# A minibinder against stonustoxin subunit beta-like

A strand-borne tryptophan, the bulkiest residue of the site, marked the surface of stonustoxin subunit beta-like (from Euteleosteomorpha) addressed by this 70-residue minibinder. No binder was made or assayed, and all structures and binding effects are predictions.

Target, possibly a single domain: MLMKLYFFLPSDAHELILDPNTAHKNLCLSEENRKVTWGEEKQSYRRHPERFDQCPQVLCEQSLDGCCYWEVEVTEPFNIGVTYKPTRRSGDVDDCKLGCNDKSWSLICSDEGCYTLHCSQRVNVSSLCQRSSRVGVYLDWPAGSLSFYRVLSSNWVHLHTFRTTFSEPLYPAVELRTHSSALFC

Starting binder: SKKKRKKILKAMKKAIEKELKKIQKEYPGYSKVGSIDYQESGPNVLDANVTFADSGYKAFLRAEAEVDDN

Folding the sequences together gives this model.
Amino acid sequence: MLMKLYFFLPSDAHELILDPNTAHKNLCLSEENRKVTWGEEKQSYRRHPERFDQCPQVLCEQSLDGCCYWEVEVTEPFNIGVTYKPTRRSGDVDDCKLGCNDKSWSLICSDEGCYTLHCSQRVNVSSLCQRSSRVGVYLDWPAGSLSFYRVLSSNWVHLHTFRTTFSEPLYPAVELRTHSSALFC
Amino acid sequence: SKKKRKKILKAMKKAIEKELKKIQKEYPGYSKVGSIDYQESGPNVLDANVTFADSGYKAFLRAEAEVDDN
């Protein structure tokens, strides 16, 4: 009998900030680049090679290759996860879309339900039941695990764990749609 | 079988308690356990939501057992 054990200490959550140079023009950053909101009015961002031009996505500045925990307060519909550093930022193609390629892993929630996404493969998970929720994300990069939790007051409810071998540092990422938001806590 | 599942559960609890003792030694504010809420999240998966009495801090632990035979 083999035993795998892991843990995380939410009180040691990592402070993550969003990178405005990567943000799609419909994504407004606020609260010292900790919050992203989808807006009808496009932002006046300068052209940048790392900016997503069609996918309403943004990356965090930090790349992660250790054991990292963070929480995001989200309003549906959202797509949150991690990605290797994307080489393609242009177009509305799978190579640019969070969870639609072999370089990214994510959790998607909307009024139609919740699922995880990797290589466009969906795994249904428990609905959050509320449009606004708090999601915990735990990355154990050396062990090759990425876990999503619903955060309820004093408890965590496990949603899903991806198990793979990570080969590059991972950037936390967000994709938003109309009326949605994400706040890195 | 019920006997196999009970043995696996006991082993998972023991693994969690061992790791919790390490946490108590290594991390400030995690020294006095107040409560542990266990949840069986699968036949070979045990979760523990821990609250520490000295700080109010929280911890989450998971044990996953892989068995060669059922």

The binder's third strand initially paired with target residues L2 to F8, while its helix covered neighbouring hydrophobic side chains. Each design was built from and compared with the incumbent, the best design so far.

## 1. Y27→F/A59→L

With Y27→F/A59→L, computed binding went down sharply. Binder loop residue Y27 had rested against target L9, and strand residue A59 had grazed F8, L9, P10 and W156. The complex could no longer be modelled reliably. Leucine may have crowded the strand, but the swaps were not separated.

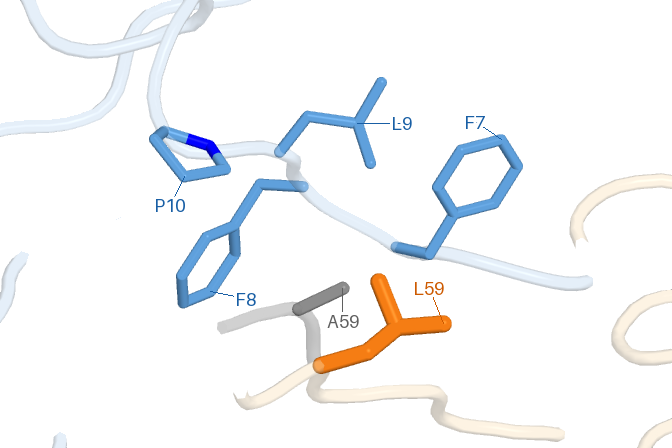
A59→L near target F7, F8, L9 and P10, with the old side chain gray, the new one orange and target residues blue. Only one of the repeated predictions is pictured each time, with dashes for its possible hydrogen bonds; some don't hold up in repeat predictions, and the text doesn't count them.

## 2. E19→D/V45→A

E19→D/V45→A scored above the incumbent and replaced it. On the binder helix, E19 had touched target L5 and F7; D19 instead met K4 and Y6, forming a salt bridge with K4. Binder A15 lost target M3, and strand position 45 made no lasting contact with either side chain. The charge pair plausibly helped, although neither swap was isolated.

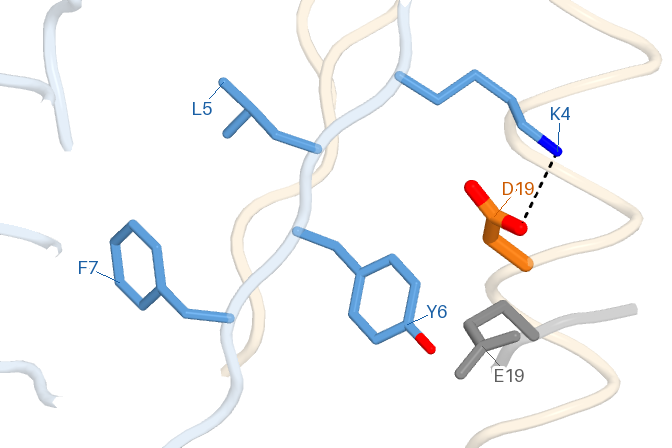
E19→D beside target K4, L5, Y6 and F7.

## 3. Y57→K

Predicted affinity decreased with Y57→K. The tyrosine, on the binder's third strand, had lain against target P10, whereas lysine found no stable partner. Losing the ring's contact with proline probably accounted for the drop.

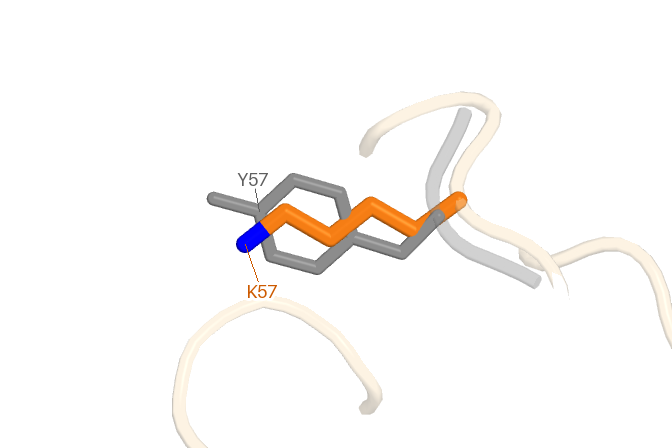
Y57→K, with the old binder overlaid on the new pose and no target residue near enough to draw.

## 4. R62→W

The R62→W design scored far below the incumbent. Binder R62 had paired its backbone with target L5, touched that residue and H158, and hydrogen-bonded to H158. Tryptophan left the binder's placement uncertain, perhaps because a rigid ring could not reproduce arginine's flexible polar reach.

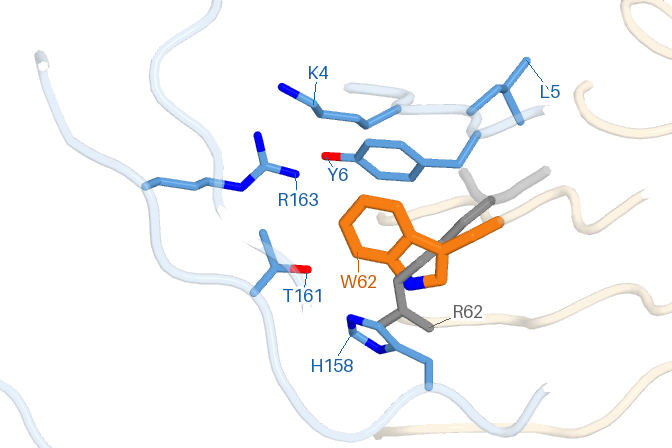
R62→W among target K4, L5, Y6, H158, T161 and R163.

## 5. D19→Y/Y27→F

D19→Y/Y27→F caused a large decrease in predicted affinity. Binder D19 had supplied the salt bridge to target K4, and Y27 had contacted F8 in this incumbent. No dependable complex emerged. Y27→F had now featured in two steep declines, but never alone, and the lost charge or added bulk at position 19 could equally have been responsible.

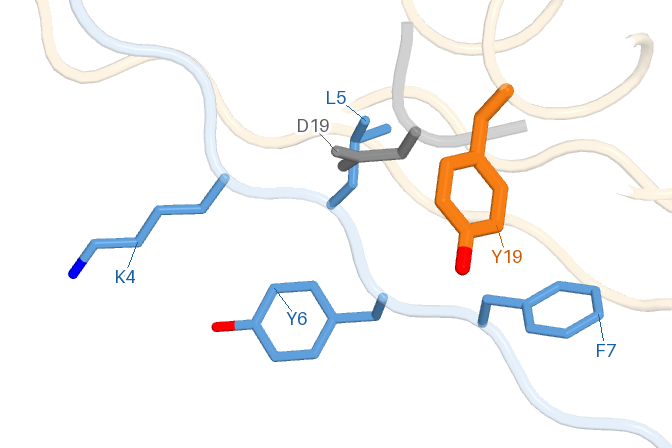
D19→Y beside target K4, L5, Y6 and F7.

## 6. A59→K

Computed binding went far down after A59→K. The binder's alanine had sat against target F8, and with lysine the model settled on no trustworthy arrangement. Together with the earlier leucine design, this suggested little room for a long side chain here.

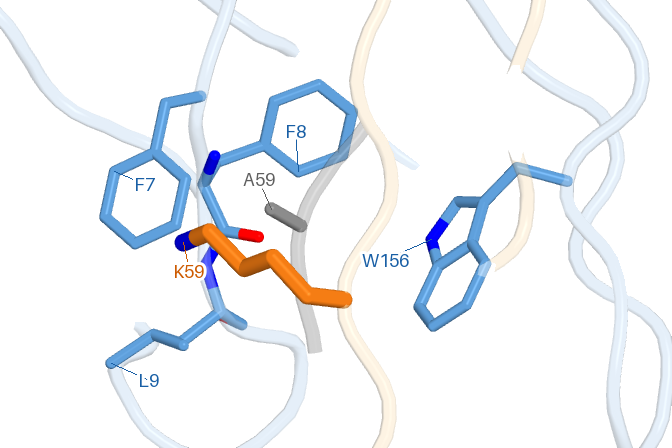
A59→K near target F7, F8, L9 and W156.

## 7. D19→Q

Predicted affinity increased with D19→Q, which became the incumbent. Binder Q19 gave up the salt bridge to target K4 and returned to L5 and F7. Binder A15 regained target M3, and E64 gained Y6. A longer, neutral side chain may have suited this hydrophobic face better and let the helix resume its original seating.

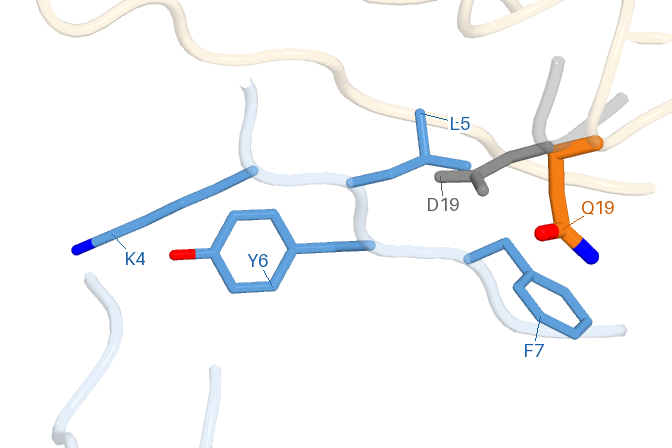
D19→Q beside target K4, L5, Y6 and F7.

## 8. F60→W

F60→W scored well below the incumbent, a large loss. Binder F60 had nestled among target F8, Y149 and W156. Tryptophan kept the backbone pairing with F8 and touched F8 and W156, but exchanged Y149 for P10. Target W156 also lost binder K58 and gained N49. The larger ring apparently fitted this aromatic cluster less well.

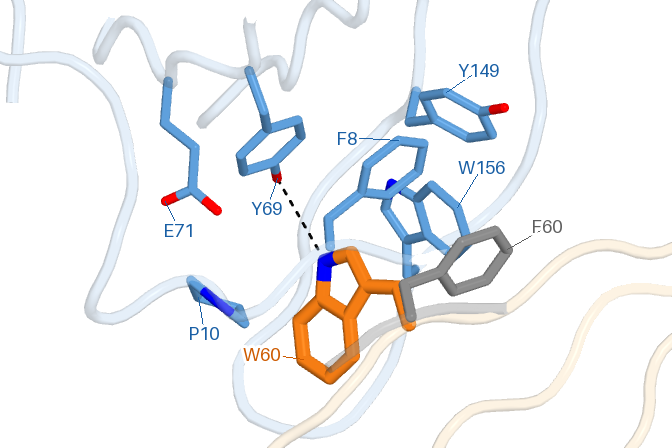
F60→W among target F8, P10, Y69, E71, Y149 and W156.

## 9. I16→W

After I16→W, predicted affinity decreased steeply. This binder helix residue had only brushed target L5, yet the new complex could not be placed with confidence. So light a contact did not explain the result; tryptophan may have disturbed the helix's packing within the binder.

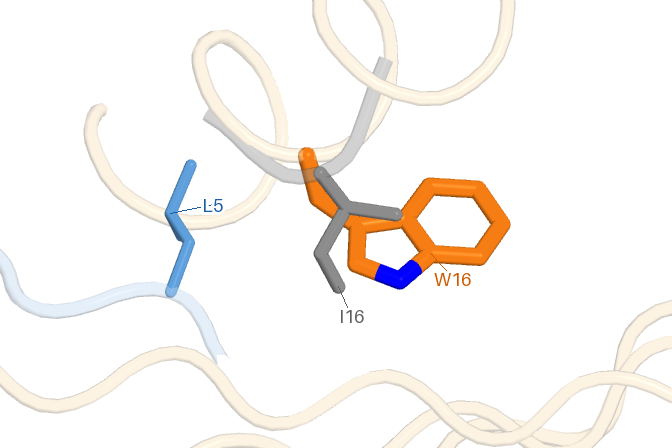
I16→W near target L5.

## 10. K58→G

K58→G sent computed binding sharply down. Binder K58 had leaned on target W156 and made a backbone hydrogen bond to S11; glycine merely skimmed P10, S154 and W156. New contacts from binder Y30 to target S11, and from N49 to N155 and W156, did not compensate. Glycine probably both uncovered the tryptophan and loosened the strand.

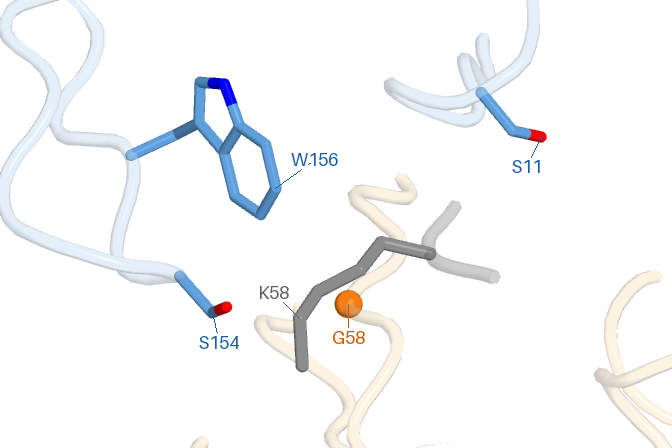
K58→G near target S11, S154 and W156.

## 11. N49→H

The N49→H swap scored far below the incumbent. From the binder's second strand, N49 had touched target N155 and hydrogen-bonded to the W156 backbone. Histidine only grazed S154 and N155, and binder K58 lost W156 as well. The ring seemingly could not match the small amide's hydrogen-bond geometry.

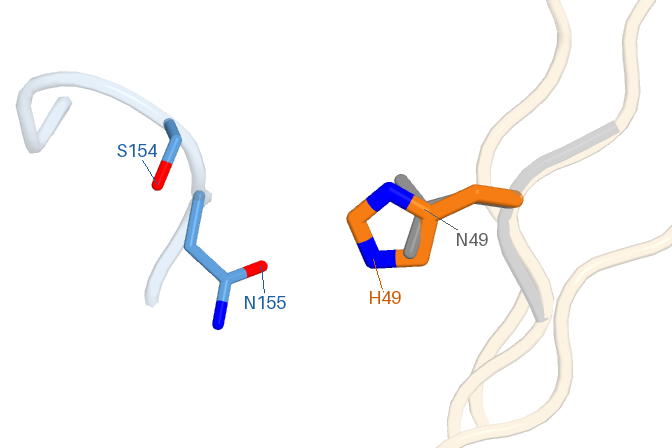
N49→H near target S154 and N155, with the old binder overlaid on the new pose.

## 12. K58→N/V67→L

K58→N/V67→L left computed binding essentially unchanged, and the incumbent stayed. Binder N58 retained the backbone hydrogen bond to target S11 and the contact with W156, while loop residue L67 touched M1 as valine had. Position 58 therefore appeared to need a side chain, though not necessarily a charge.

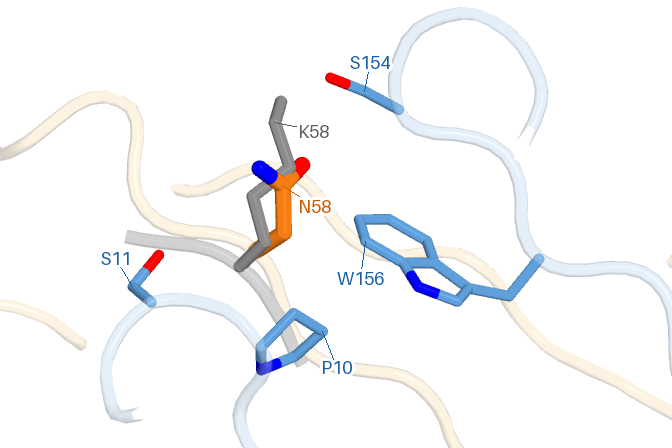
K58→N near target P10, S11, S154 and W156.

## 13. Y57→K

Y57→K, applied now to the Q19 background, increased predicted affinity and gave a new incumbent. Binder Y57 had here touched target S11 rather than P10. Lysine kept that contact and added a salt bridge to D12. The contrast with design 3 suggested that lysine paid off only when the pose brought the acid within reach.

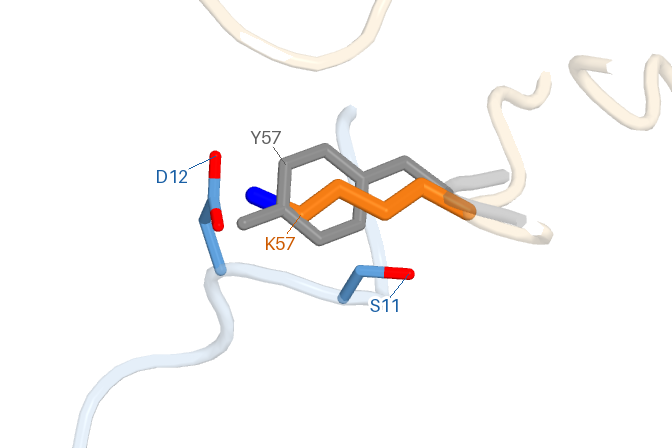
Y57→K beside target S11 and D12.

## 14. D47→E

Computed binding went down with D47→E. On the binder's second strand, D47 had lightly touched target W156 and H158, and glutamate also brushed Y149. Binder Y27, Y30 and N49 gained contacts with target F7, D12 and W156, respectively, but N49 lost its hydrogen bond to the W156 backbone. The longer acid may have displaced that bond.

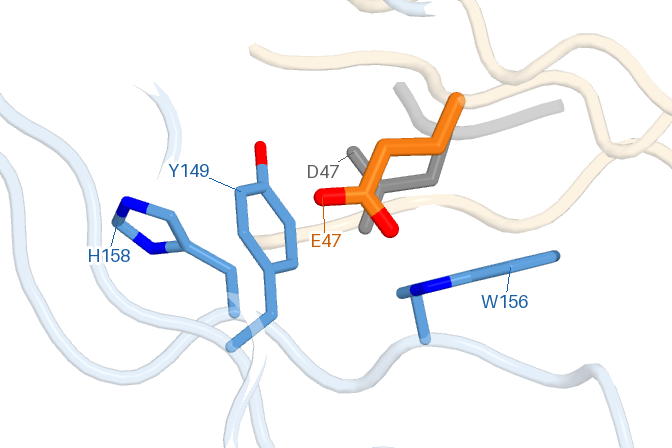
D47→E near target Y149, W156 and H158.

## 15. E64→K

A large decrease in predicted affinity followed E64→K. Binder E64 had formed a salt bridge with target R163 and both touched and hydrogen-bonded to Y6. Lysine kept only the backbone pairing with K4 and placed a positive charge near R163. Repulsion and the lost contacts probably outweighed small gains by binder D37, K58 and E66.

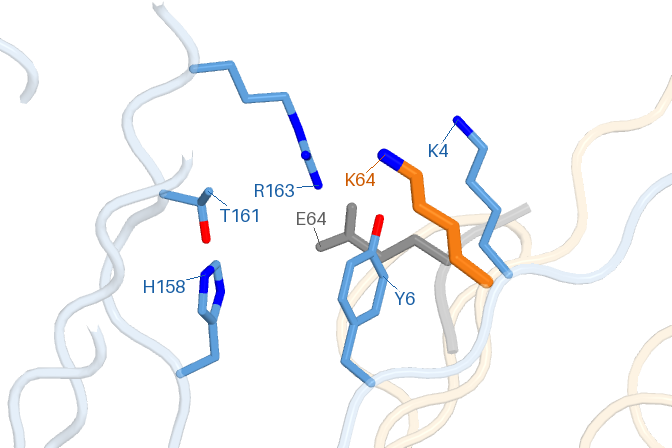
E64→K among target K4, Y6, H158, T161 and R163.

## What the target wants

Design 13 was the overall best. It carried E19→Q/V45→A/Y57→K, scored far above the start in predicted binding and had a confidently modelled interface.

Final binder: SKKKRKKILKAMKKAIEKQLKKIQKEYPGYSKVGSIDYQESGPNALDANVTFADSGKKAFLRAEAEVDDN

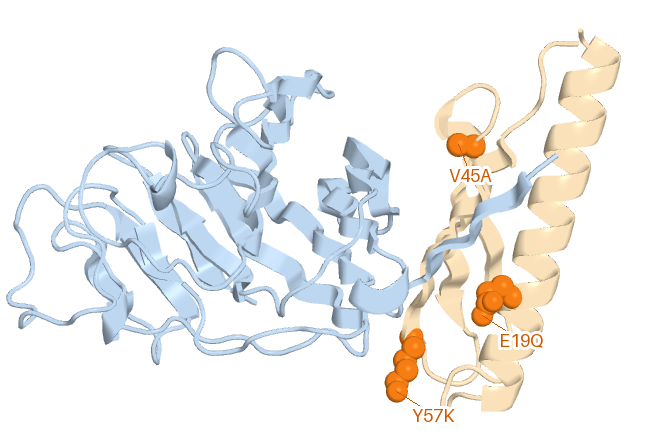
The final complex, with the target pale blue, the binder pale orange and side chains that differ from the start as orange spheres.

The predictions favored a binder strand paired along the target's N-terminal strand, with binder positions 60, 62, 64 and 66 opposite target F8, Y6, K4 and L2. Along it, they favored phenylalanine at 60 for the F8, Y149 and W156 cluster, arginine at 62 for H158, and glutamate at 64 for R163 and Y6. Lysine at 57 helped when it could reach target D12.

Around target W156, the models preferred asparagine at binder position 49, aspartate at 47, and lysine or asparagine at 58. Binder I8, M12, I23, Y27, Y30, L61, A65 and V67 covered the hydrophobic run of target M1, M3, F7 and L9, with glutamine at 19 suiting L5 and F7.

The predictions disfavored tryptophan at binder positions 16, 60 and 62, long side chains at 59, glycine at 58, histidine at 49, a longer acid at 47 and a positive charge facing target R163.